# Minibinder edits against a Caballeronia GHKL domain protein

The target was a GHKL domain protein from Caballeronia.

Target sequence: MPTLRAAALSHSGKQQAQSDAQRDARSVGQLSDNAPGITGIARNHADDRLAQGFSFDDVVAEFRALRASVIRHWLTVPSVDAIARLSELVRFDEAVDQALAESIARYSAGFARVRELFAGILAHDLKTPPGAIATSAQYLLRVENSPAPALRVAANIQRNSARMQRIVKI

Starting binder sequence: MRFDFFDFELLVFFSRDPDSRPYFFDFGEDFFGRLAELLSEEGLYSMVEAVDRYYSFVKRLRERF

Modelled complex:
Amino acid sequence: MPTLRAAALSHSGKQQAQSDAQRDARSVGQLSDNAPGITGIARNHADDRLAQGFSFDDVVAEFRALRASVIRHWLTVPSVDAIARLSELVRFDEAVDQALAESIARYSAGFARVRELFAGILAHDLKTPPGAIATSAQYLLRVENSPAPALRVAANIQRNSARMQRIVKI
Amino acid sequence: MRFDFFDFELLVFFSRDPDSRPYFFDFGEDFFGRLAELLSEEGLYSMVEAVDRYYSFVKRLRERF
């Protein structure tokens, strides 16, 4: 499609500042996935939507909107052969279905990885304050000339902070 | 320019973003370009024209909002 492709290329390559920004954007997308055909752009789309906070339902809705809207415009294009027209619809549907499937698979894998990283970060962040508290309490227990009530409080703090660390174990 | 309820659902999907921004979307210019290229390679030229018409419509819609 020369009109759409030419517009895309012309828009992206016209200015030095835009060229730098375009190179950076292409580098992120292209470097992250070099899969051929619709697969690569479907996966890059999924990565973008995950990063932008779109839900699964939102991604599916986008592909449904794309398919329906393109078909609606396609119905206004003159038809010369009903069999060829039906074949064209089937091939387009297959392309969109492939793109949807690749996007969903990529989104799901990415979401699972983000969930795993977030769980790990949460567990680590919840362990650090109790660990610092435990260390401080241990230091207090070693201070000379401490009153016995103060030592009991420090020991209680140490026990409770250690208990908190065990609770938040991944 | 006119769009039906389905195009409004695309707008509603876009407006569900609390920042009300470019989540209007369409798959971006690179996606549409690559999709049109793939359809061209398979000889599906009326579908390529439809993709071009939809992309042009999306661009005009974006300018209004």
């Amino acid at each position: 499609m020369p009109t759409l492709r030419a517009a895309a290329l012309s828009h992206s390559g016209k200015q030095q500042a835009q060229s730098d920004a375009q190179r950076d954007a292409r580098s992120v997308g292209q470097l992250s996935d070099n899969a051929p055909g619709i697969t690569g752009i479907a996966r890059n789309h999924a990565d973008d939507r995950l990063a932008q906070g779109f839900s699964f339902d939102d991604v599916v809705a986008e592909f449904r909107a794309l398919r329906a809207s393109v078909i609606r415009h396609w119905l206004t294009v003159p038809s010369v052969d009903a069999i060829a027209r039906l074949s064209e619809l089937v091939r387009f549907d297959e392309a969109v279905d492939q793109a949807l499937a690749e996007s969903i698979a990529r989104y799901s894998a990415g979401f699972a990885r983000v969930r795993e990283l977030f769980a790990g970060i949460l567990a680590h962040d919840l362990k650090t304050p109790p660990g610092a508290i435990a260390t401080s309490a241990q230091y207090l227990l070693r201070v000379e000339n401490s009153p016995a009530p103060a030592l009991r409080v420090a020991a209680n703090i140490q026990r409770n902070s250690a208990r908190m660390q065990r609770i938040v174990k991944i | 320019m006119r769009f039906d309820f389905f195009d409004f659902e695309l707008l509603v999907f876009f407006s569900r973003d609390p920042d009300s921004r470019p989540y209007f979307f369409d798959f971006g210019e690179d996606f549409f370009g690559r999709l049109a290229e793939l359809l061209s390679e398979e000889g599906l030229y009326s579908m390529v024209e439809a993709v071009d018409r939809y992309y042009s419509f999306v661009k005009r819609l974006r300018e209004r909002f």

Every structure and binding effect described here was predicted by computer, not measured.

## The binder's hairpin and the loop beyond it

The first mutant combined p.Val12Ile and p.Phe25Pro and scored above the starting design, so both edits were kept. The start could not be placed reliably on the target. Now binder Pro25, in a loop, rested against target Ala65, while Ile12, in the second strand, made no lasting contact. Proline restricts a backbone and may have steadied the loop, but neither edit was tested alone.

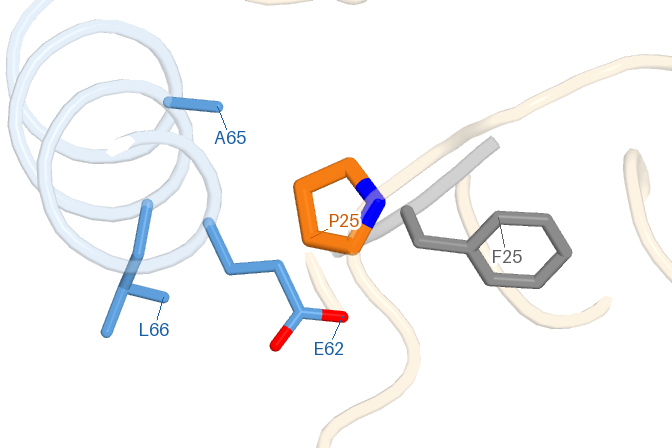
The p.Phe25Pro edit near target Glu62, Ala65 and Leu66, with the old side chain gray, the new one orange and target residues blue. Throughout, dashed lines are the polar contacts of just the one model drawn; the text counts only contacts that most of the models share.

## The binder's second helix and the turn into it

With p.Asp7Tyr, p.Ala50Leu and p.Arg53Thr, the next mutant scored far below the best design so far. Binder Ala50 had sat against target His73 and Trp74, Arg53 had hydrogen-bonded to target Thr76, and Asp7 had no regular partner. The mutant could not be placed reliably. Crowding by leucine or threonine's shorter reach could have been responsible.

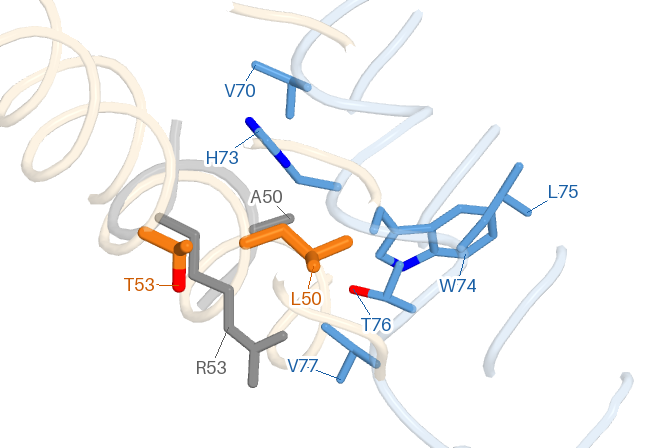
The p.Ala50Leu and p.Arg53Thr edits beside target His73, Trp74 and Thr76.

On its own, p.Leu44Ala scored far below the best design so far. Binder Leu44, in the turn between the helices, had lain against target Glu88 and Arg91, and with alanine the binding position became uncertain. Trimming that nonpolar contact seemed costly, at least with the neighboring residues as they then stood.

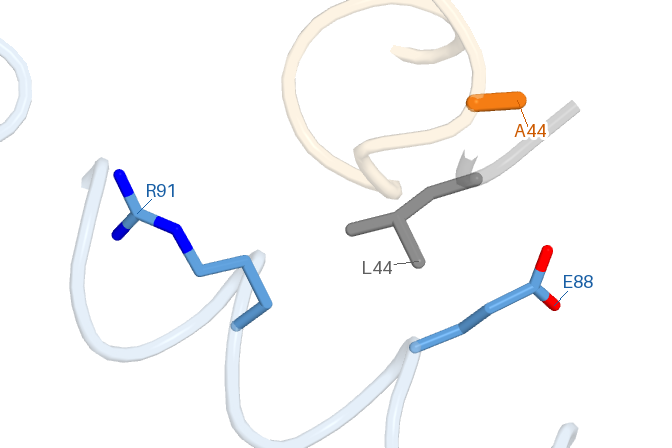
The p.Leu44Ala edit beside target Glu88 and Arg91.

The p.Met47Val mutant scored below the best design so far. From the second helix, binder Met47 had reached target Trp74, Glu88 and Phe92; the valine version had no dependable placement. Long, flexible methionine can fit between aromatic rings, which short, branched valine probably could not reach.

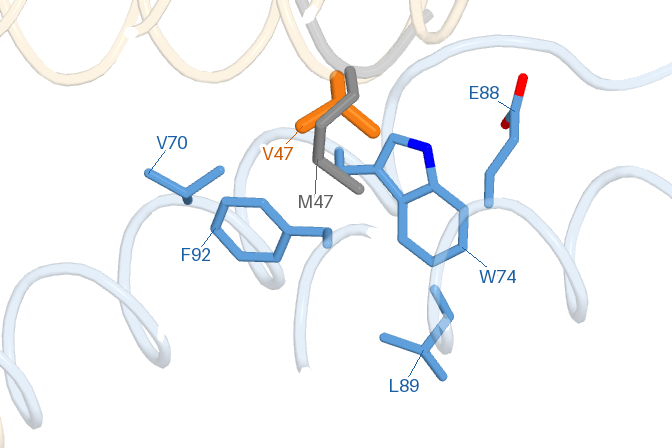
The p.Met47Val edit among target Trp74, Glu88, Leu89 and Phe92.

Pairing p.Pro25Phe with p.Leu44Ala gave a mutant that scored far below the best design so far. Binder Pro25 had touched target Ala65, and Leu44 target Glu88 and Arg91, but no trustworthy complex emerged after the edits. Since p.Leu44Ala alone had done similar damage, this said little about position 25.

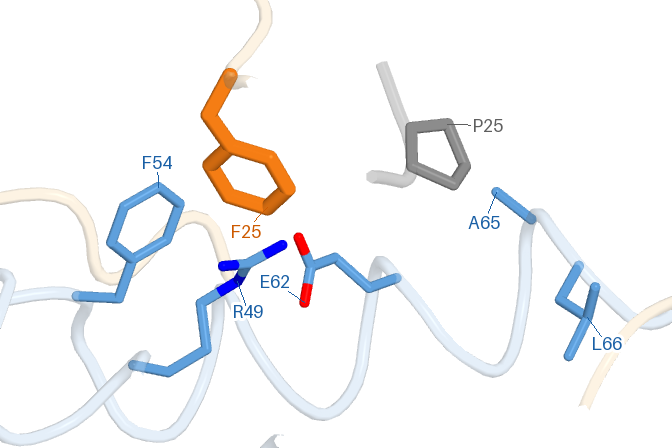
The p.Pro25Phe edit near target Glu62, Ala65 and Leu66.

A mutant carrying p.Glu42Ile, p.Leu44Phe and p.Ala50Gly scored far below the best design so far, and its placement was uncertain. Isoleucine could not reproduce binder Glu42's salt bridge to target Arg91. Phenylalanine added bulk where Leu44 had met target Glu88 and Arg91, and glycine, which loosens helices, removed the methyl group facing target His73 and Trp74. Any of these could have mattered.

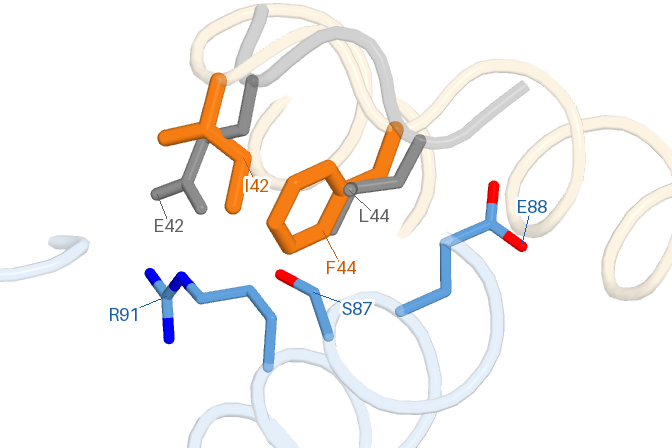
The p.Leu44Phe and p.Glu42Ile edits beside target Ser87, Glu88 and Arg91.

Together, p.Arg34Ala, p.Leu44Ala and p.Tyr45Ser scored above the best design so far and were carried forward. Binder position 34, in the first helix, switched from target Ile41 to Ile38. Binder Ala44 kept only the contact with target Glu88, which Ser45 grazed as tyrosine had, and the backbone of binder Met47 gained a hydrogen bond to that glutamate. Smaller side chains may have let the turn settle closer. Evidently the effect of p.Leu44Ala depended on the edits accompanying it.

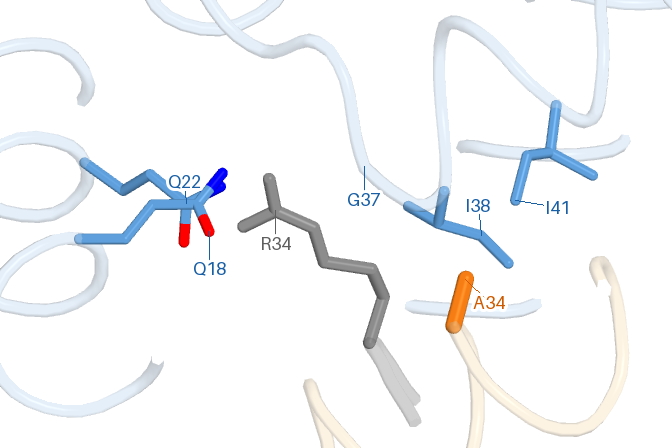
The p.Arg34Ala edit near target Gly37, Ile38 and Ile41.

The single edit p.Ser46Ala scored far below the best design so far. Binder Ser46, early in the second helix, had hydrogen-bonded to target Trp74 and Glu88, with a further backbone bond to Glu88. The alanine version could not be positioned with confidence. Only a hydroxyl had been removed, suggesting that its bonds anchored this end of the helix.

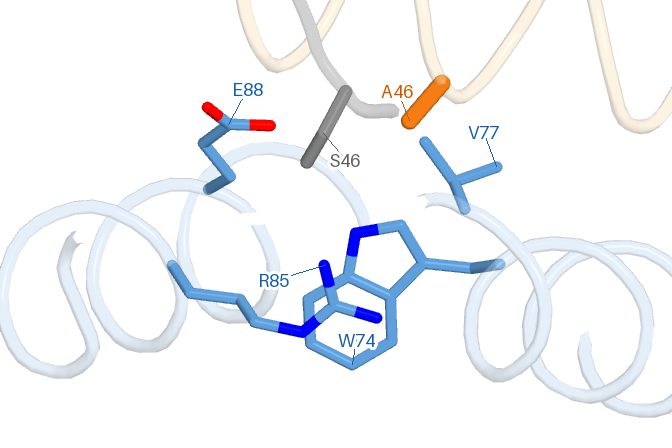
The p.Ser46Ala edit beside target Trp74, Val77 and Glu88.

## The binder's helices and connecting loops

With p.Phe32Ser and p.Gly33Val in the first helix, the mutant scored far below the best design so far. Binder Phe32 had leaned on target Leu4 and Leu66, and Gly33 had just brushed target Leu4. No reliable arrangement remained. Serine gave up a large hydrophobic surface and valine may have crowded its surroundings, but the two effects were not separated.

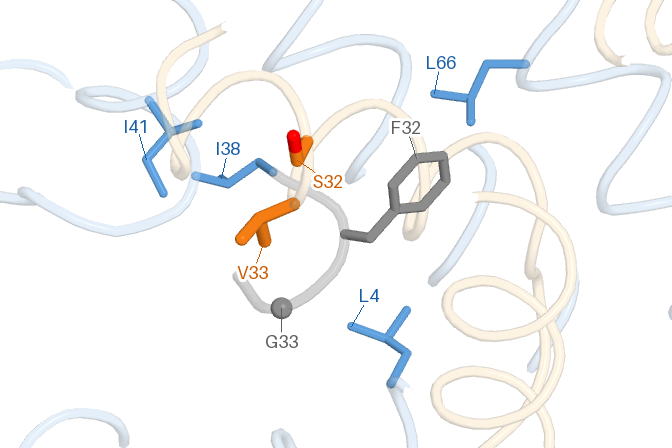
The p.Phe32Ser and p.Gly33Val edits near target Leu4, Ile38, Ile41 and Leu66.

The combination of p.Arg2Leu, p.Tyr23Ile and p.Ser46Ala scored far below the best design so far and left the binding position unresolved. Binder Arg2 had made no persistent contact, and Tyr23 had rested on target Phe54. Removing binder Ser46's hydroxyl, the partner of target Trp74 and Glu88, had already caused such a drop, so the other edits could not be judged.

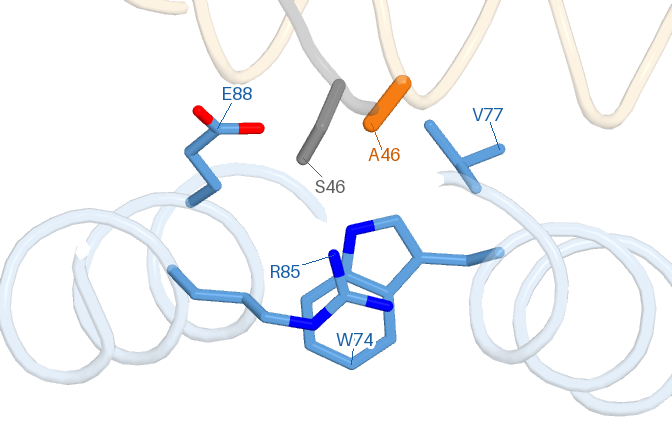
The p.Ser46Ala edit with target Trp74, Val77, Arg85 and Glu88.

A mutant with p.Pro25His, p.Glu49Gln and p.Val51Leu scored about level with the best design so far and was not kept. The binder shifted. Where its Pro25 had touched target Glu62, histidine hydrogen-bonded to that residue and also reached target Phe54 and Asp58. Binder Leu51 met target Val70 more fully than valine had, while neutral Gln49 stayed against target Val77 but lost the salt bridge to target Arg5. Gains and losses may have canceled.

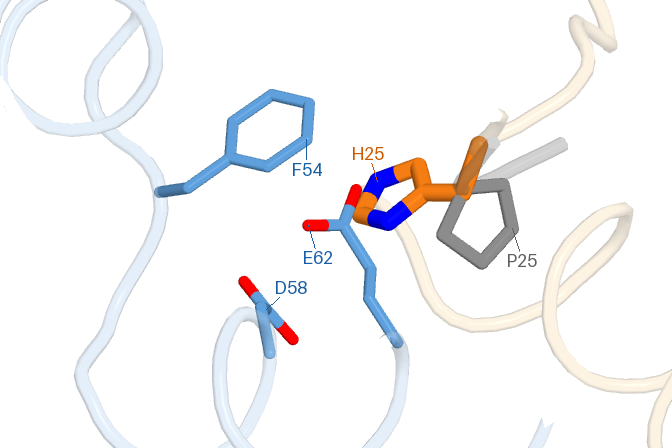
The p.Pro25His edit beside target Phe54, Asp58 and Glu62.

Next, p.Ser46Ile with p.Glu63Ser scored below the best design so far. Binder Ile46 lay against target Trp74 and Val77 without serine's hydrogen bonds, and position 63 stayed clear of the target. The binder moved, picking up contacts with target Ala7, Ala8 and Arg26 but losing others with target Arg49, Arg91 and Phe92. Nonpolar bulk at position 46 appeared to be a poor substitute for the hydroxyl.

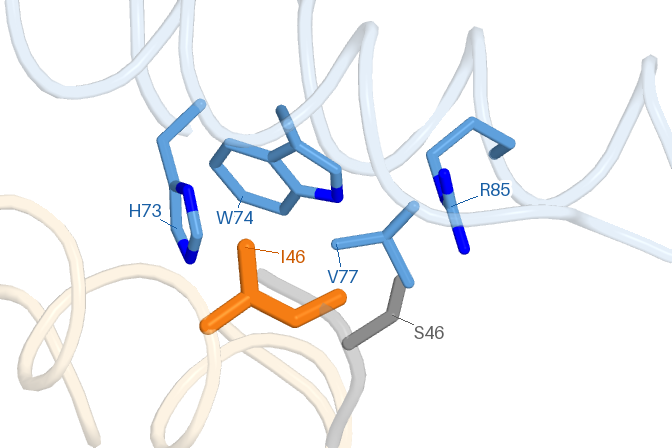
The p.Ser46Ile edit near target His73, Trp74 and Val77.

The mutant bearing p.Tyr23Ile and p.Tyr54Thr scored above the best design so far and replaced it. Binder position 23 moved from target Phe54 to Ala61. Binder Thr54 kept tyrosine's contacts with target Ser69 and Val70, gave up Leu66 and hydrogen-bonded to target His73. As the binder shifted, its Pro25 met target Ala65 and Leu66 and its Asp26 formed a salt bridge with target Arg49, while its Glu49 lost the bridge to target Arg5. Shedding two bulky rings may have allowed a closer fit.

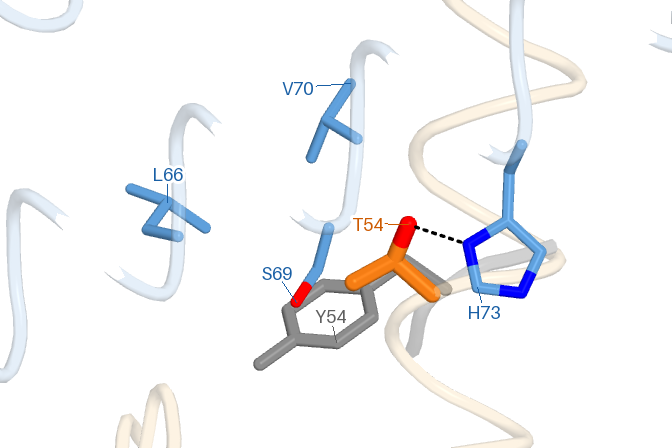
The p.Tyr54Thr edit beside target Leu66, Ser69, Val70 and His73.

Tested alone, p.Ala50Trp scored far below the best design so far. Binder Ala50 had nestled against target His73 and Trp74, and with tryptophan the complex could not be modelled reliably. The large ring probably had no room where the helices met, consistent with the earlier mutant containing leucine here.

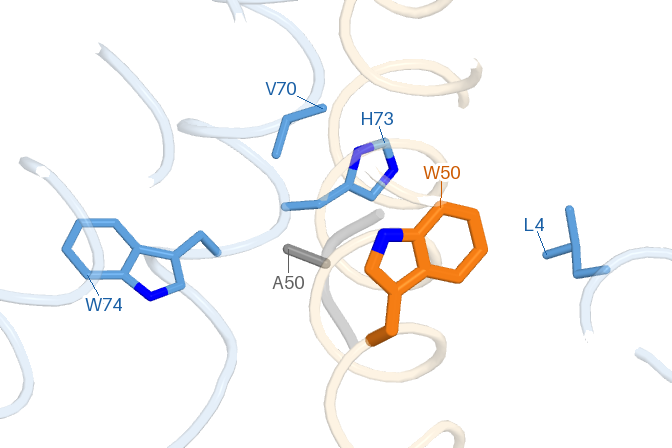
The p.Ala50Trp edit facing target Val70, His73 and Trp74.

## The binder's loops and first helix

Combining p.Pro25Phe and p.Asp26Ser produced a mutant that scored below the best design so far. Binder Phe25 kept proline's contacts with target Ala65 and Leu66 and added Ser69. Binder Ser26 hydrogen-bonded to target Arg49 and Glu62, removing aspartate's like-charge approach to Glu62 but also its salt bridge to Arg49. Binder Phe6 gained target Ala68, while binder Arg21 and Ile23 lost target Phe54 and Ala61, respectively. The salt bridge or proline's stiffness may have been worth more than the additions.

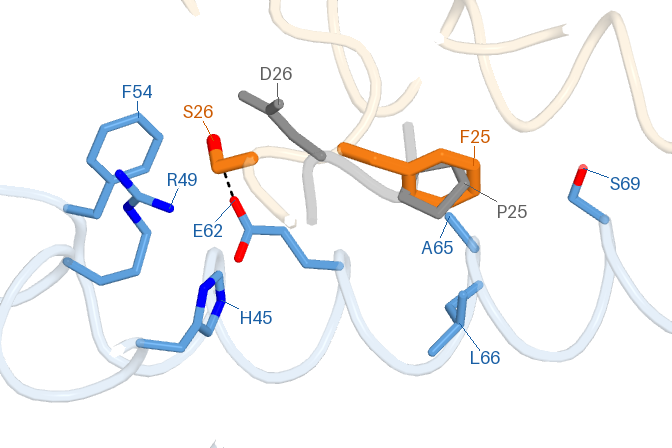
The p.Pro25Phe and p.Asp26Ser edits near target Arg49, Glu62, Ala65 and Leu66.

By itself, p.Leu10Gly scored above the best design so far and was retained. Binder Leu10, in the hairpin turn, had no stable contact, whereas glycine's backbone hydrogen-bonded to target His73. The binder repositioned: its Ile12 met target Ala68 and made a backbone bond to Ser69, its Phe3 reached target Ala61, and its Thr54 lost the bond to target His73. Glycine permits backbone angles that other residues resist, which plausibly let the hairpin lie along the target helix.

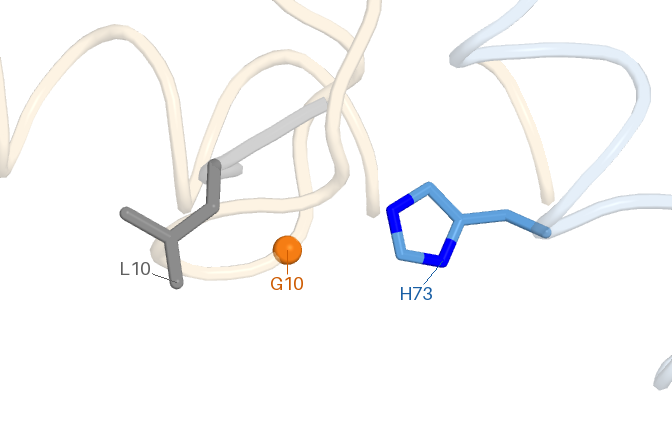
The p.Leu10Gly edit beside target His73.

With p.Phe31Arg and p.Glu37Arg, the mutant scored about even with the best design so far, which stayed in place. Binder Phe31 had sat among target Ile38, Ile41, Phe63, Leu66 and Ala99. Arginine kept only Ile41 of these, but hydrogen-bonded to target His45 and formed a salt bridge with target Asp48. Binder position 37, previously free, skimmed target Ala35 and Pro36, and nearby helix contacts reshuffled. Polar bonds may have offset the lost hydrophobic burial.

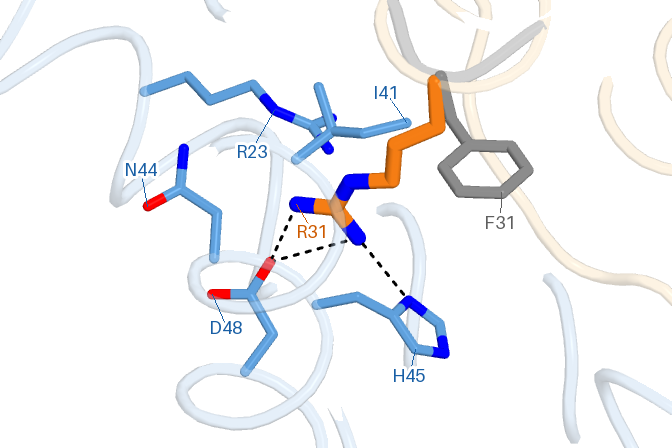
The p.Phe31Arg edit near target Ile41, His45 and Asp48.

The edits p.Arg21Trp, p.Leu39Gly and p.Glu49Pro together scored far below the best design so far. The binder shifted, and its position 21 traded a faint contact with target Phe54 for contacts with target Leu4 and Arg5. Binder Gly39 lost leucine's hold on target Arg91 and Phe92. Binder Pro49 still touched target Val77, but Met47's backbone bond to target Glu88 disappeared. Glycine and proline both tend to disturb helices, which may have compounded these losses.

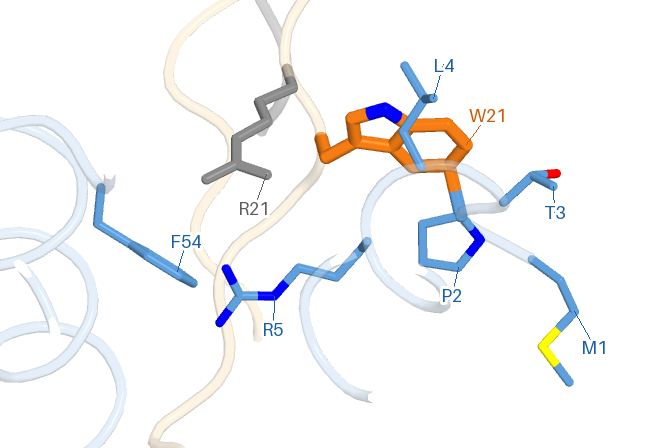
The p.Arg21Trp edit near target Leu4, Arg5 and Phe54.

A mutant with p.Phe3Tyr, p.Pro25Ser and p.Phe27Gln scored far below the best design so far. Binder Tyr3 left target Ala61 to hydrogen-bond with target Asp58, and Ser25 lost proline's contacts with target Ala65 and Leu66. Binder Phe27 had lain among target His45, Glu62, Phe63 and Leu66; glutamine instead hydrogen-bonded to His45 and Asp48. The binder moved, its Phe5 gaining target Ala61 and Arg64 while its Ile23 lost target Asp58 and Ala61. The new polar bonds apparently did not repay the loop's lost nonpolar contacts.

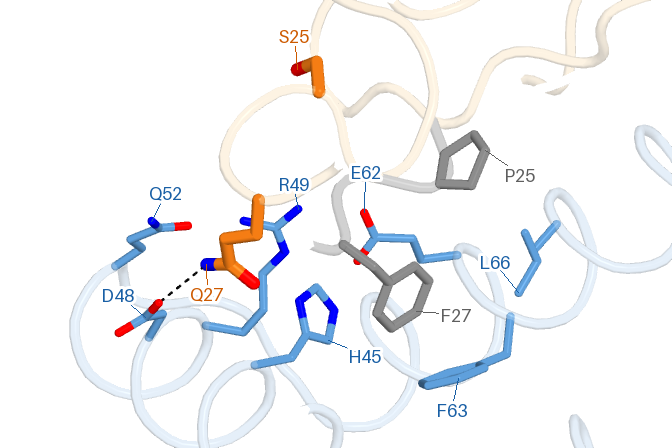
The p.Phe27Gln and p.Pro25Ser edits near target His45, Asp48, Glu62 and Leu66.

## The interface as a whole

The best design overall carried p.Leu10Gly, p.Val12Ile, p.Tyr23Ile, p.Phe25Pro, p.Arg34Ala, p.Leu44Ala, p.Tyr45Ser and p.Tyr54Thr. It scored far above the start, with a confidently predicted interface.

Final binder sequence: MRFDFFDFEGLIFFSRDPDSRPIFPDFGEDFFGALAELLSEEGASSMVEAVDRTYSFVKRLRERF

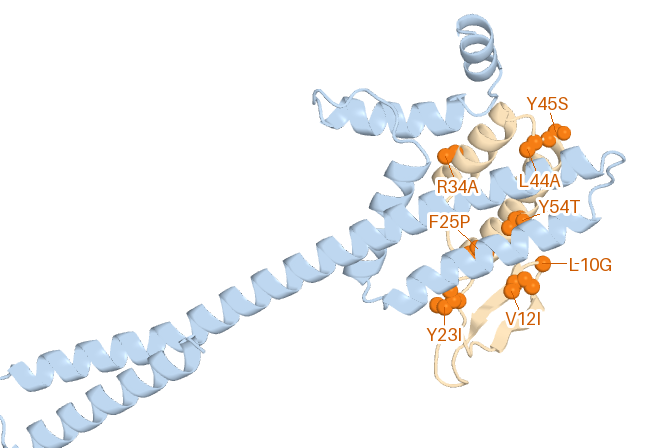
The final complex, with the target pale blue, the binder pale orange and side chains that differ from the start as orange spheres.

Single edits gave the clearest guidance. The predictions favored a small hydroxyl at binder position 46 for target Trp74 and Glu88, and a long, flexible nonpolar side chain at 47 for target Trp74 and Phe92. They also favored alanine at 50 against target His73 and Trp74, and glycine in the hairpin turn at 10.

Combined edits gave weaker support for hydrophobic residues at binder positions 25, 27, 32 and 39, covering target Ala65, Phe63, Leu66 and Phe92, and for acids at 26 and 42, opposite target Arg49 and Arg91. Smaller side chains at binder positions 23, 34, 44, 45 and 54 were favored in combination, while position 31 accommodated phenylalanine or, alongside another edit, arginine.

The predictions argued against removing the hydroxyl at binder position 46, replacing Met47 with valine or adding bulk at 50. More tentatively, they disfavored introducing glycine or proline into the helices and making the loop at 25 and 27 polar.